The target is a ubiquitin-like domain-containing protein from Devosiaceae.

Target sequence: MSMQVFEVSIAIPGQAAETLTVQDERSLDKLSTALVDNGFITTEEVRVVWTGIEYQGRTNEYSAVEPVGEIALYAGNVLFVRRLELET

Starting binder, a nanobody numbered sequentially along its chain: QVQLVESGGGLVQAGGSLRLSCAASGSNVSYGATGWYRQAPGKQRELVAAILSNGNTLYADSVKGRFTISRDNAKNTVYLQMNSLKPGDTAVYYCNLKLVVRGEPEDYWGQGTQVTVSS

The two are predicted to dock like this:
């Protein structure tokens, strides 16, 4: 299954905007359309964690995706959705 | 529950080829690093090849140019194509999946598959 990773900026009344990361099989266009059409989406919150694999005393760093859990995002609180490219 | 199942090992003459497969269940091979380690009798387990979440690859110096690691995300499977095999490649080959769980690194291992290279 080919999953896409997105950064989502949310506005909470009385607080600074926050970001979270989600993964979803939908493209940015499909995800955004679903958000607008339905007023919300259900998706999977993830954490992107930098870690490494050791070889000959060197650390080869990479990003790992850690699932957090299912989350609902409401259109009224979403400022933007940005697709991420997970690179070293 | 994360499980890794290796296959494709066996007996082969020097100069020959084998393709190892590692089928994963319970998680996704693209979430972290997946790779192959090997252990010969009386030796420590050593890295052979790894493919990182971003697709970058690592190879032990002893196998560069002869072995190729690849990943099929749709099948949740990692492969090791082993060409130009030498008797020194004889070992049990283990698949490894490195994930992060609750912020901590976790290693998952298969049961191993024997590769024997005859001279």

All structures and binding outcomes described here are computed predictions, and none has been measured in an assay.

The first mutant carries Asn54→Leu/Leu58→Asn in the binder's CDR2, where Asn54 hydrogen-bonds to target Thr88 and Leu58 rests against target Asn60. The predicted verdict is that binding worsens greatly. No reliable pose emerges, and since a polar contact and a nonpolar one change together, neither replacement can take the blame alone.

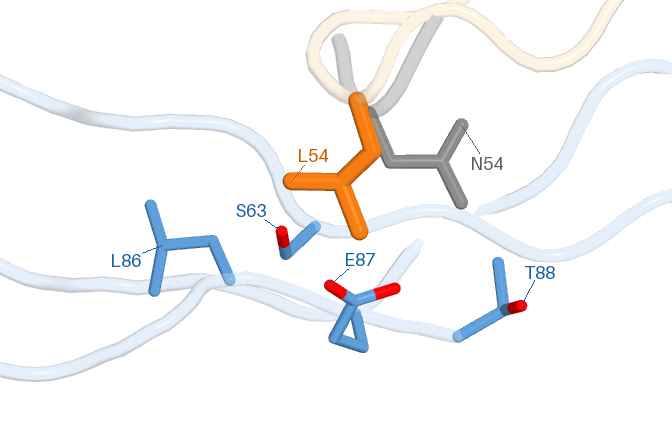
Asn54→Leu, overlaid on the earlier pose near target Glu87 and Thr88, with the old side chain gray, the new one orange and target residues blue. These views use one predicted model apiece and draw its polar contacts as dashes; the discussion ignores those that don't recur across predictions.

Val101→Arg alters a CDR3 residue that only grazes target Glu66. The computed result is a loss, and the starting design stays the best design so far. Arginine might be expected to pair with the glutamate, but the complex is too uncertain to show any such pairing, and valine's faint contact does not explain the decline.

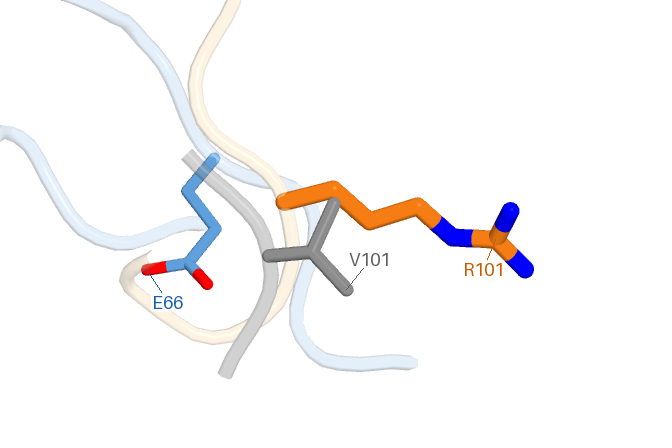
Val101→Arg beside target Glu66.

Tyr31→Phe/Ala50→Ile/Leu58→Thr/Arg102→Lys spans all three binding loops. Tyr31, in CDR1, hydrogen-bonds to target Gln23, lies against Gln23, Val65 and Pro67, and pairs backbone to backbone with Val65. Ala50 brushes target Ile53, Leu58 meets target Asn60, and the backbone of Arg102 bonds to target Glu66. Relative to the best design so far, this mutant seems in the model to strongly disfavor complex formation. Its placement is unresolved, although the loss of Leu58, shared with the first mutant, is one possible cause.

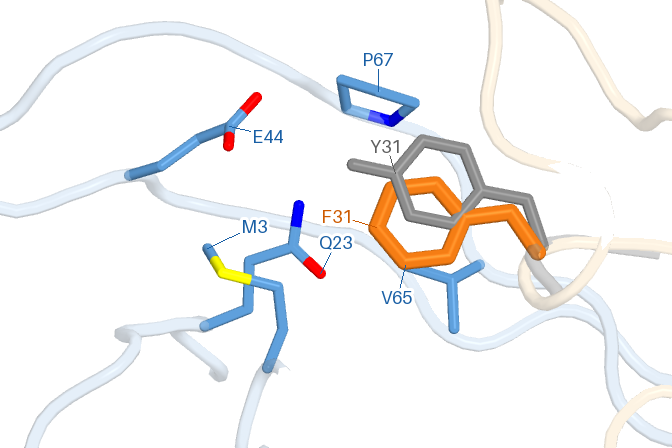
Tyr31→Phe, overlaid on the earlier pose near target Gln23, Val65 and Pro67.

In Arg102→Asp/Glu104→Gly, CDR3 exchanges the arginine whose backbone binds target Glu66 and a glutamate with no lasting target contact. This yields a binder predicted to grip less firmly. Without a dependable pose, the effect of altered charge cannot be separated from the flexibility that glycine may add to the loop.

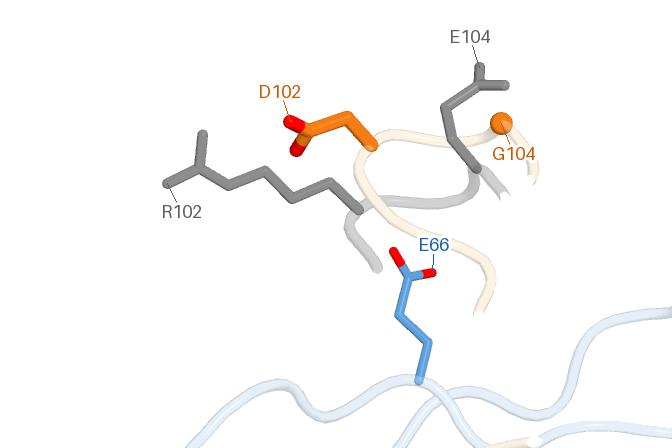
Arg102→Asp/Glu104→Gly near target Glu66.

Tyr31→Arg/Asn54→Met replaces the ring lying on target Val65 and Pro67 and the amide bonded to target Thr88. The pair renders the modelled binder less sticky. No trustworthy contacts can be read, though both new side chains are long and flexible and may be costly to hold in place.

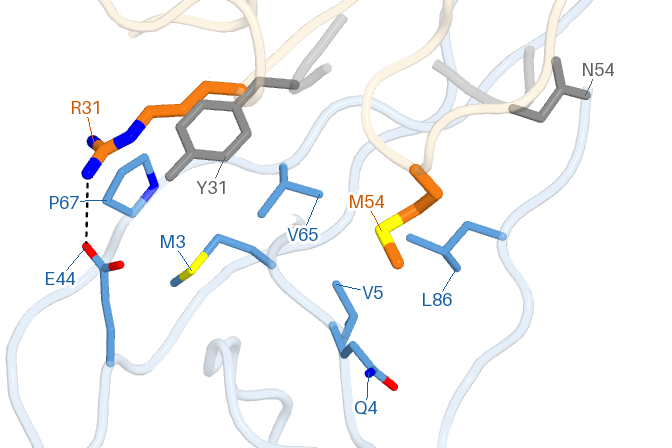
Tyr31→Arg/Asn54→Met near target Val65, Pro67 and Leu86.

Tyr31→Trp/Arg102→Val changes the binder's partners for target Gln23, Val65 and Pro67 and for target Glu66. Here predicted binding falls, and the pose is uncertain. The larger ring may fit poorly, or the branched valine may constrain the backbone that reaches the glutamate.

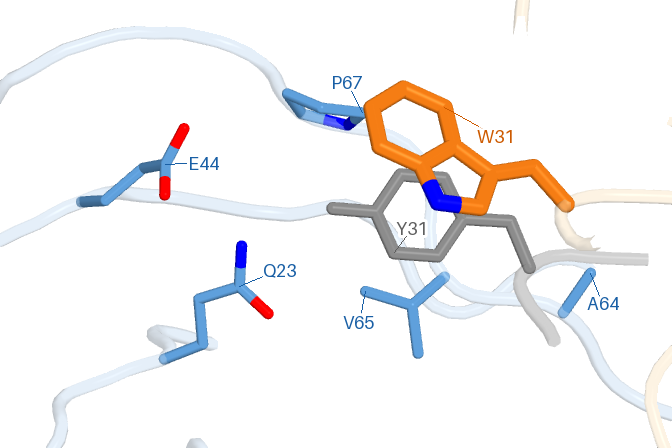
Tyr31→Trp near target Gln23, Val65 and Pro67.

Val100→Ile/Gly103→Ser enlarges two CDR3 residues. Val100 nestles against target Val49 and Ala64, while the backbone of Gly103 bonds to target Glu66. The verdict on computed binding is that it worsens. The model settles on no clear arrangement, perhaps because the valine has little spare room or because the loop needs a turn that glycine makes most easily.

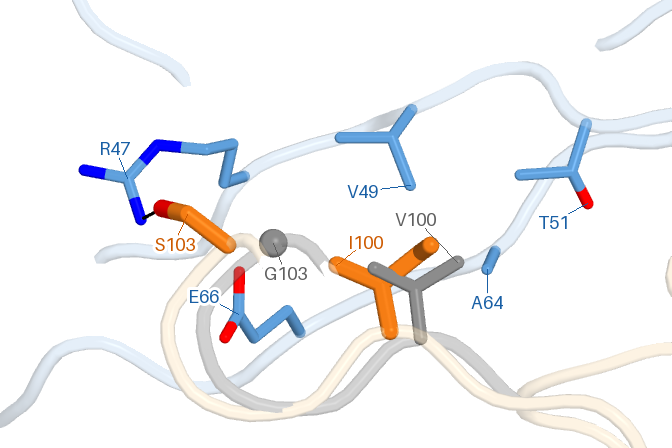
Val100→Ile/Gly103→Ser near target Val49, Ala64 and Glu66.

Ser53→Asn/Lys98→Arg involves a CDR2 serine bonded to the backbone of target Ser63 and a CDR3 lysine lying against target Ile53. The predicted result is about neutral, and the mutant is not kept. Asn53 preserves the serine's bond, and Arg98 bonds to the backbone of target Gly52. Binder Asn54 gains packing on target Thr88, binder Val100 trades target Ala64 for Thr51, and binder Tyr31 loses its bond to target Gln23 and its packing on Val65. These shifts appear to cancel.

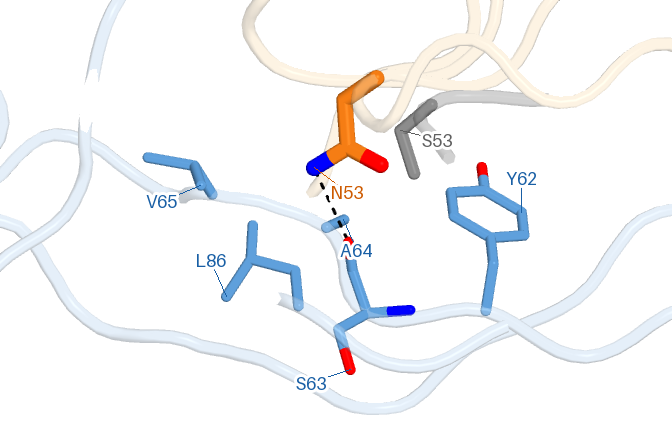
Ser53→Asn near target Tyr62, Ser63 and Ala64.

Tyr31→Asp/Lys98→Leu/Arg102→Tyr/Pro105→Gly alters the contacts around target Val65, Ile53 and Glu66, along with a proline that skims target Thr51. The mutant is computed to be much less inclined to form the complex, and it has no convincing pose. Removing two positive charges and adding a negative one may suit this acidic target poorly, while glycine may loosen CDR3.

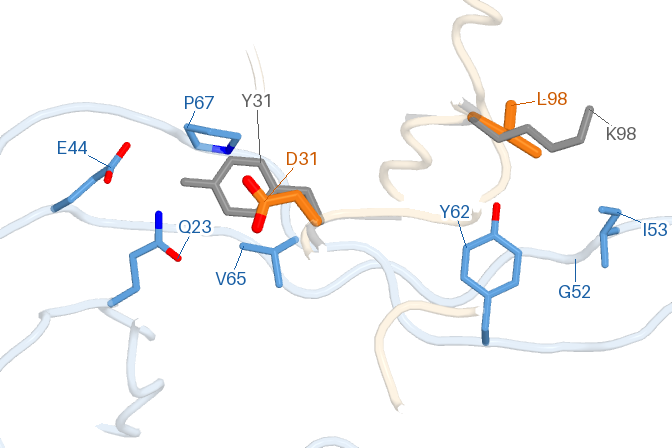
Tyr31→Asp/Lys98→Leu, overlaid on the earlier pose near target Ile53, Val65 and Pro67.

Next comes Gly32→Ala/Leu52→Val/Ser53→Trp/Val100→Leu. Gly32 lightly touches target Tyr62 and Ala64, and Leu52 sits on target Ile53 and Tyr62. Ser53 bonds to the backbone of target Ser63, and Val100 meets target Val49 and Ala64. The resulting binder is expected to grip far less firmly. No pose is well supported, but shortening one side chain while enlarging three plausibly spoils the fit against the target's strands.

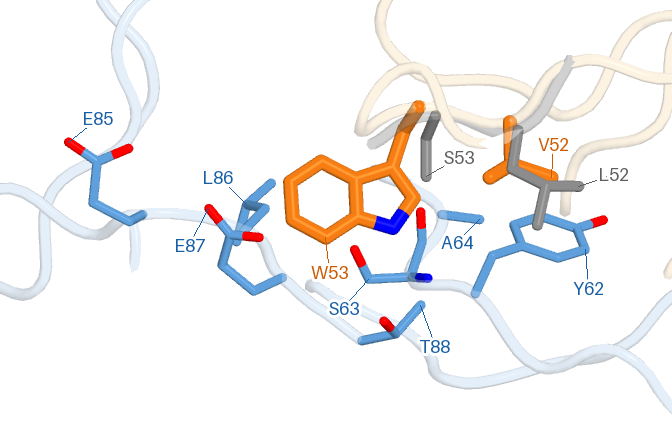
Ser53→Trp/Leu52→Val, overlaid on the earlier pose near target Tyr62, Ser63 and Ala64.

Ser53→Asn/Asn54→Asp/Lys98→Arg/Arg102→Glu changes the binder residues facing target Ser63, Thr88, Ile53 and Glu66, respectively. The set makes the binder less sticky in the prediction and leaves its position unclear. Because Asn53 and Arg98 together are about neutral, suspicion falls on one or both new acids. Asp54, for instance, would lie near target Glu87.

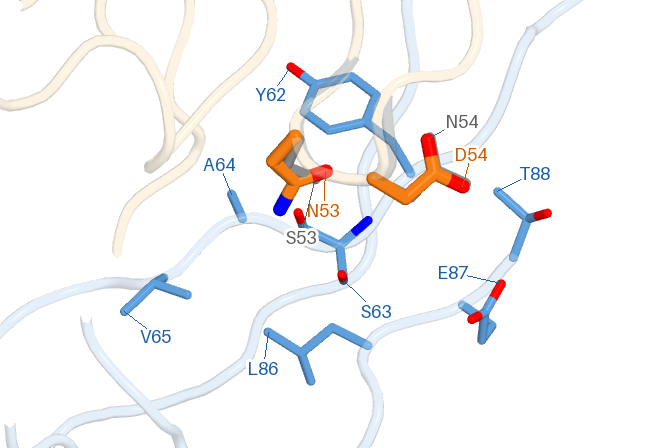
Ser53→Asn/Asn54→Asp, overlaid on the earlier pose near target Ser63, Glu87 and Thr88.

Gly55→Arg adds a side chain at a CDR2 position with no persistent target contact. Here predicted binding rises sharply, and this mutant becomes the best design so far. Arg55 lies against target Thr88, the last residue of the chain, and hydrogen-bonds to its backbone. Binder Leu52 also reaches target Asn60, while a backbone bond from binder Asp61 to target Tyr55 disappears. The gain belongs to this single replacement, probably because a long, positive hydrogen-bond donor can reach and complement the target's acidic tail.

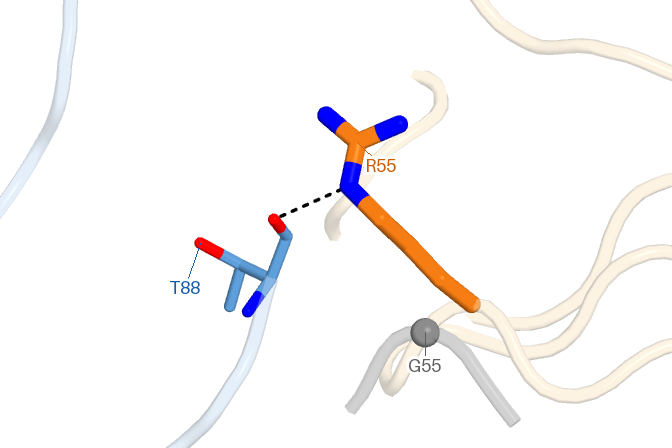
Gly55→Arg beside target Thr88.

On the Arg55 design, Leu58→Gly removes a side chain that now rests on both target Ile53 and Asn60. Predicted binding worsens greatly, and no credible pose remains. With nothing else changed, the leucine evidently matters, probably by covering nonpolar surface and perhaps by steadying its own strand. This also fits the large losses in the mutants carrying asparagine or threonine here.

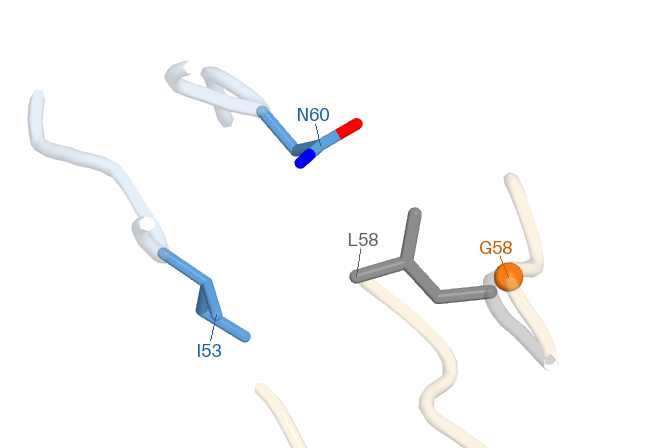
Leu58→Gly, overlaid on the earlier pose near target Ile53 and Asn60.

Tyr31→Ile/Leu52→Ile/Val100→Phe/Val101→Arg is also made on the Arg55 design. Tyr31 contacts target Gln23, Val65 and Pro67, and Leu52 spans target Ile53, Asn60 and Tyr62. Val100 sits on target Val49 and Ala64, with Val101 just reaching target Glu66. The computed outcome is a large loss, with the binding geometry undetermined. Arg101 is already unfavorable alone in the starting design, and reshaping the side chains at 52 and 100 may add to the cost.

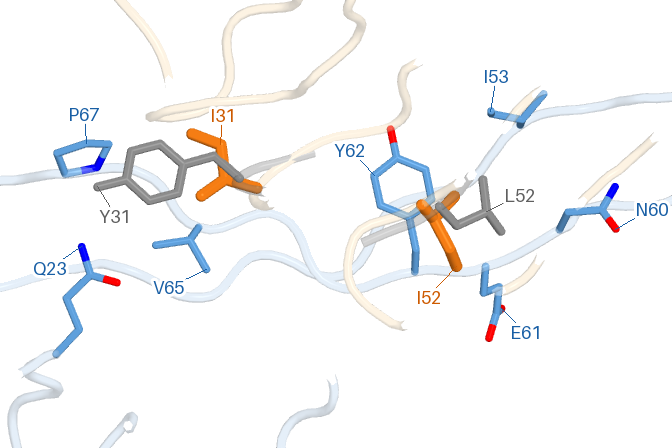
Tyr31→Ile/Leu52→Ile, overlaid on the earlier pose near target Ile53, Tyr62, Val65 and Pro67.

Lys98→Arg/Arg102→Asp revisits the lysine against target Ile53 and the arginine whose backbone binds target Glu66. Relative to the best design so far, the pair seems in the model to favor complex formation, and both replacements are carried forward. Arg98 still lies on target Ile53, and Asp102 keeps the backbone bond despite bringing a like charge close to target Glu66. Binder Tyr31 gains packing on target Gln23, while binder Leu52 and Leu58 lose theirs on target Ile53. These contacts do not explain the gain. Each replacement has appeared earlier without benefit, so context probably matters.

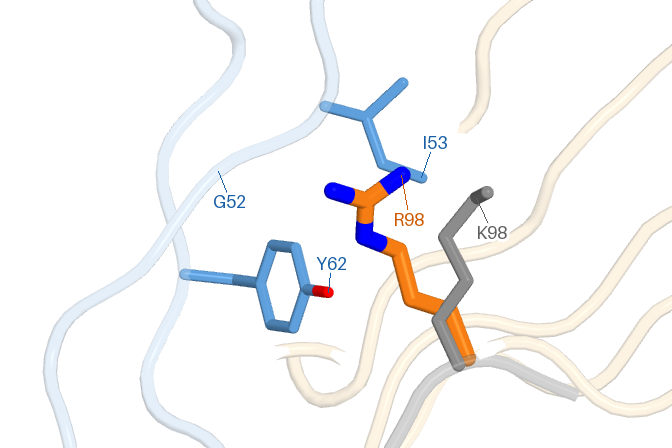
Lys98→Arg near target Gly52, Ile53 and Tyr62.

Tyr31→Asn/Ser53→Asn/Asn54→Val/Tyr59→Phe builds on that design. Tyr31 contacts target Gln23, Val65 and Pro67, and Ser53 bonds to the backbone of target Ser63. Asn54 now only skirts target Glu61 and Glu87, and Tyr59 brushes target Tyr55. The mutant yields a binder predicted to grip more firmly, and it becomes the best design so far.

Asn31 gives up target Gln23 and Pro67 but keeps the packing and backbone pairing with Val65, and Phe59 remains peripheral. Asn53 moves against target Glu87 and Thr88, and Val54 pairs backbone to backbone with Thr88. Binder Arg55 leaves target Thr88 for a salt bridge with Glu87, while the binder's framework Arg71 bonds to the Thr88 backbone. Binder Ala33 loses packing on target Ile53. A fuller hold on the tail is the likely benefit, although no one replacement can be credited.

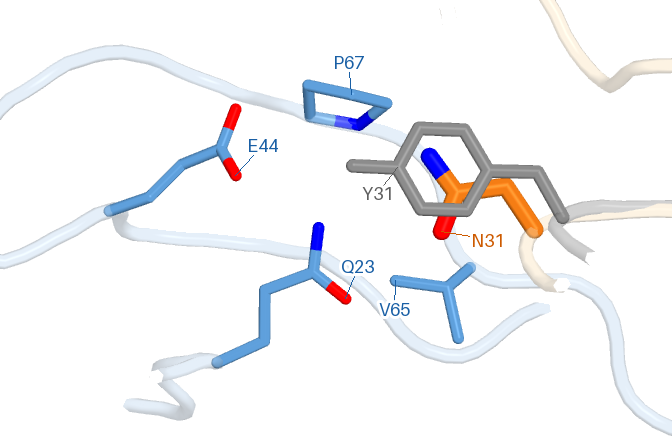
Tyr31→Asn near target Gln23, Val65 and Pro67.

Val101→Tyr/Asp102→Tyr replaces the valine that grazes target Glu66 and the aspartate whose backbone binds it. The pair leaves the modelled binder less sticky and is not kept. Tyr101 makes only glancing contact with target Glu66 and Pro67, while Tyr102 retains the backbone bond and removes the like charge. Binder Asn28 and Asn31 gain bonds to target Gln23, and binder Ala74 pairs with the backbone of target Met1. The added contacts do not account for the decline, though two largely unburied rings may be a poor exchange.

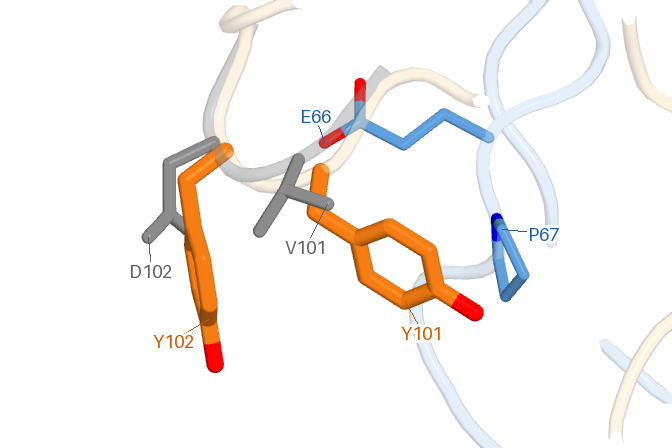
Asp102→Tyr/Val101→Tyr near target Glu66 and Pro67.

The best design overall carries Tyr31→Asn/Ser53→Asn/Asn54→Val/Gly55→Arg/Tyr59→Phe/Lys98→Arg/Arg102→Asp. It is predicted to bind far better than the start, with a confidently modelled interface.

Final sequence: QVQLVESGGGLVQAGGSLRLSCAASGSNVSNGATGWYRQAPGKQRELVAAILNVRNTLFADSVKGRFTISRDNAKNTVYLQMNSLKPGDTAVYYCNLRLVVDGEPEDYWGQGTQVTVSS

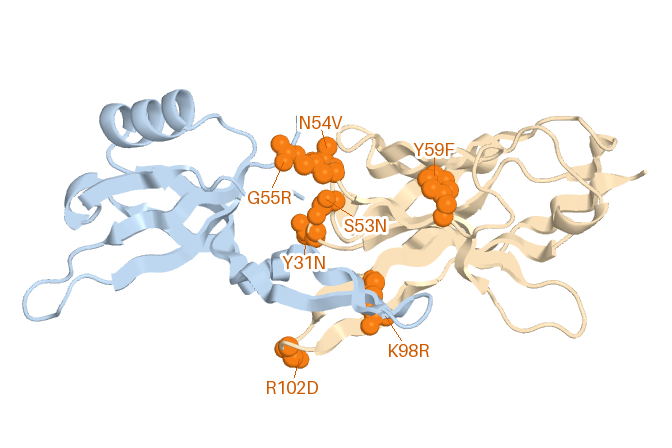
The whole final complex, with the target pale blue, the binder pale orange and side chains that differ from the start as orange spheres.

The predictions favor a binder that covers the target's strands and also holds its acidic tail. Arginine at binder position 55 is the clearest single gain. In the final design it pairs with target Glu87, while binder Asn53, Val54 and Arg71 gather around target Thr88.

Across the strands, the predictions favor nonpolar side chains of the existing size. On the binder these are Leu58 on target Asn60, Leu52 on target Ile53, Asn60 and Tyr62, and Val100 on target Val49, Ala64 and Glu66. Of these, only Leu58 is tested alone. Binder Arg98 adds a long side chain over target Ile53. Binder Ala33, Leu47 and Asp61, never varied, meet target Tyr62, Tyr55 and Gln56, respectively.

Binder positions 31, 102 and 103 provide backbone bonds to target Val65 and Glu66. Asparagine, aspartate and glycine serve there, so neither a ring at 31 nor a positive charge at 102 appears necessary. The predictions argue against removing Leu58 or placing arginine at 101. Less certainly, since the evidence comes from combined replacements, they disfavor branching next to the backbone at 52, a bulky ring at 53, anything larger than valine at 100, and paired tyrosines at 101 and 102.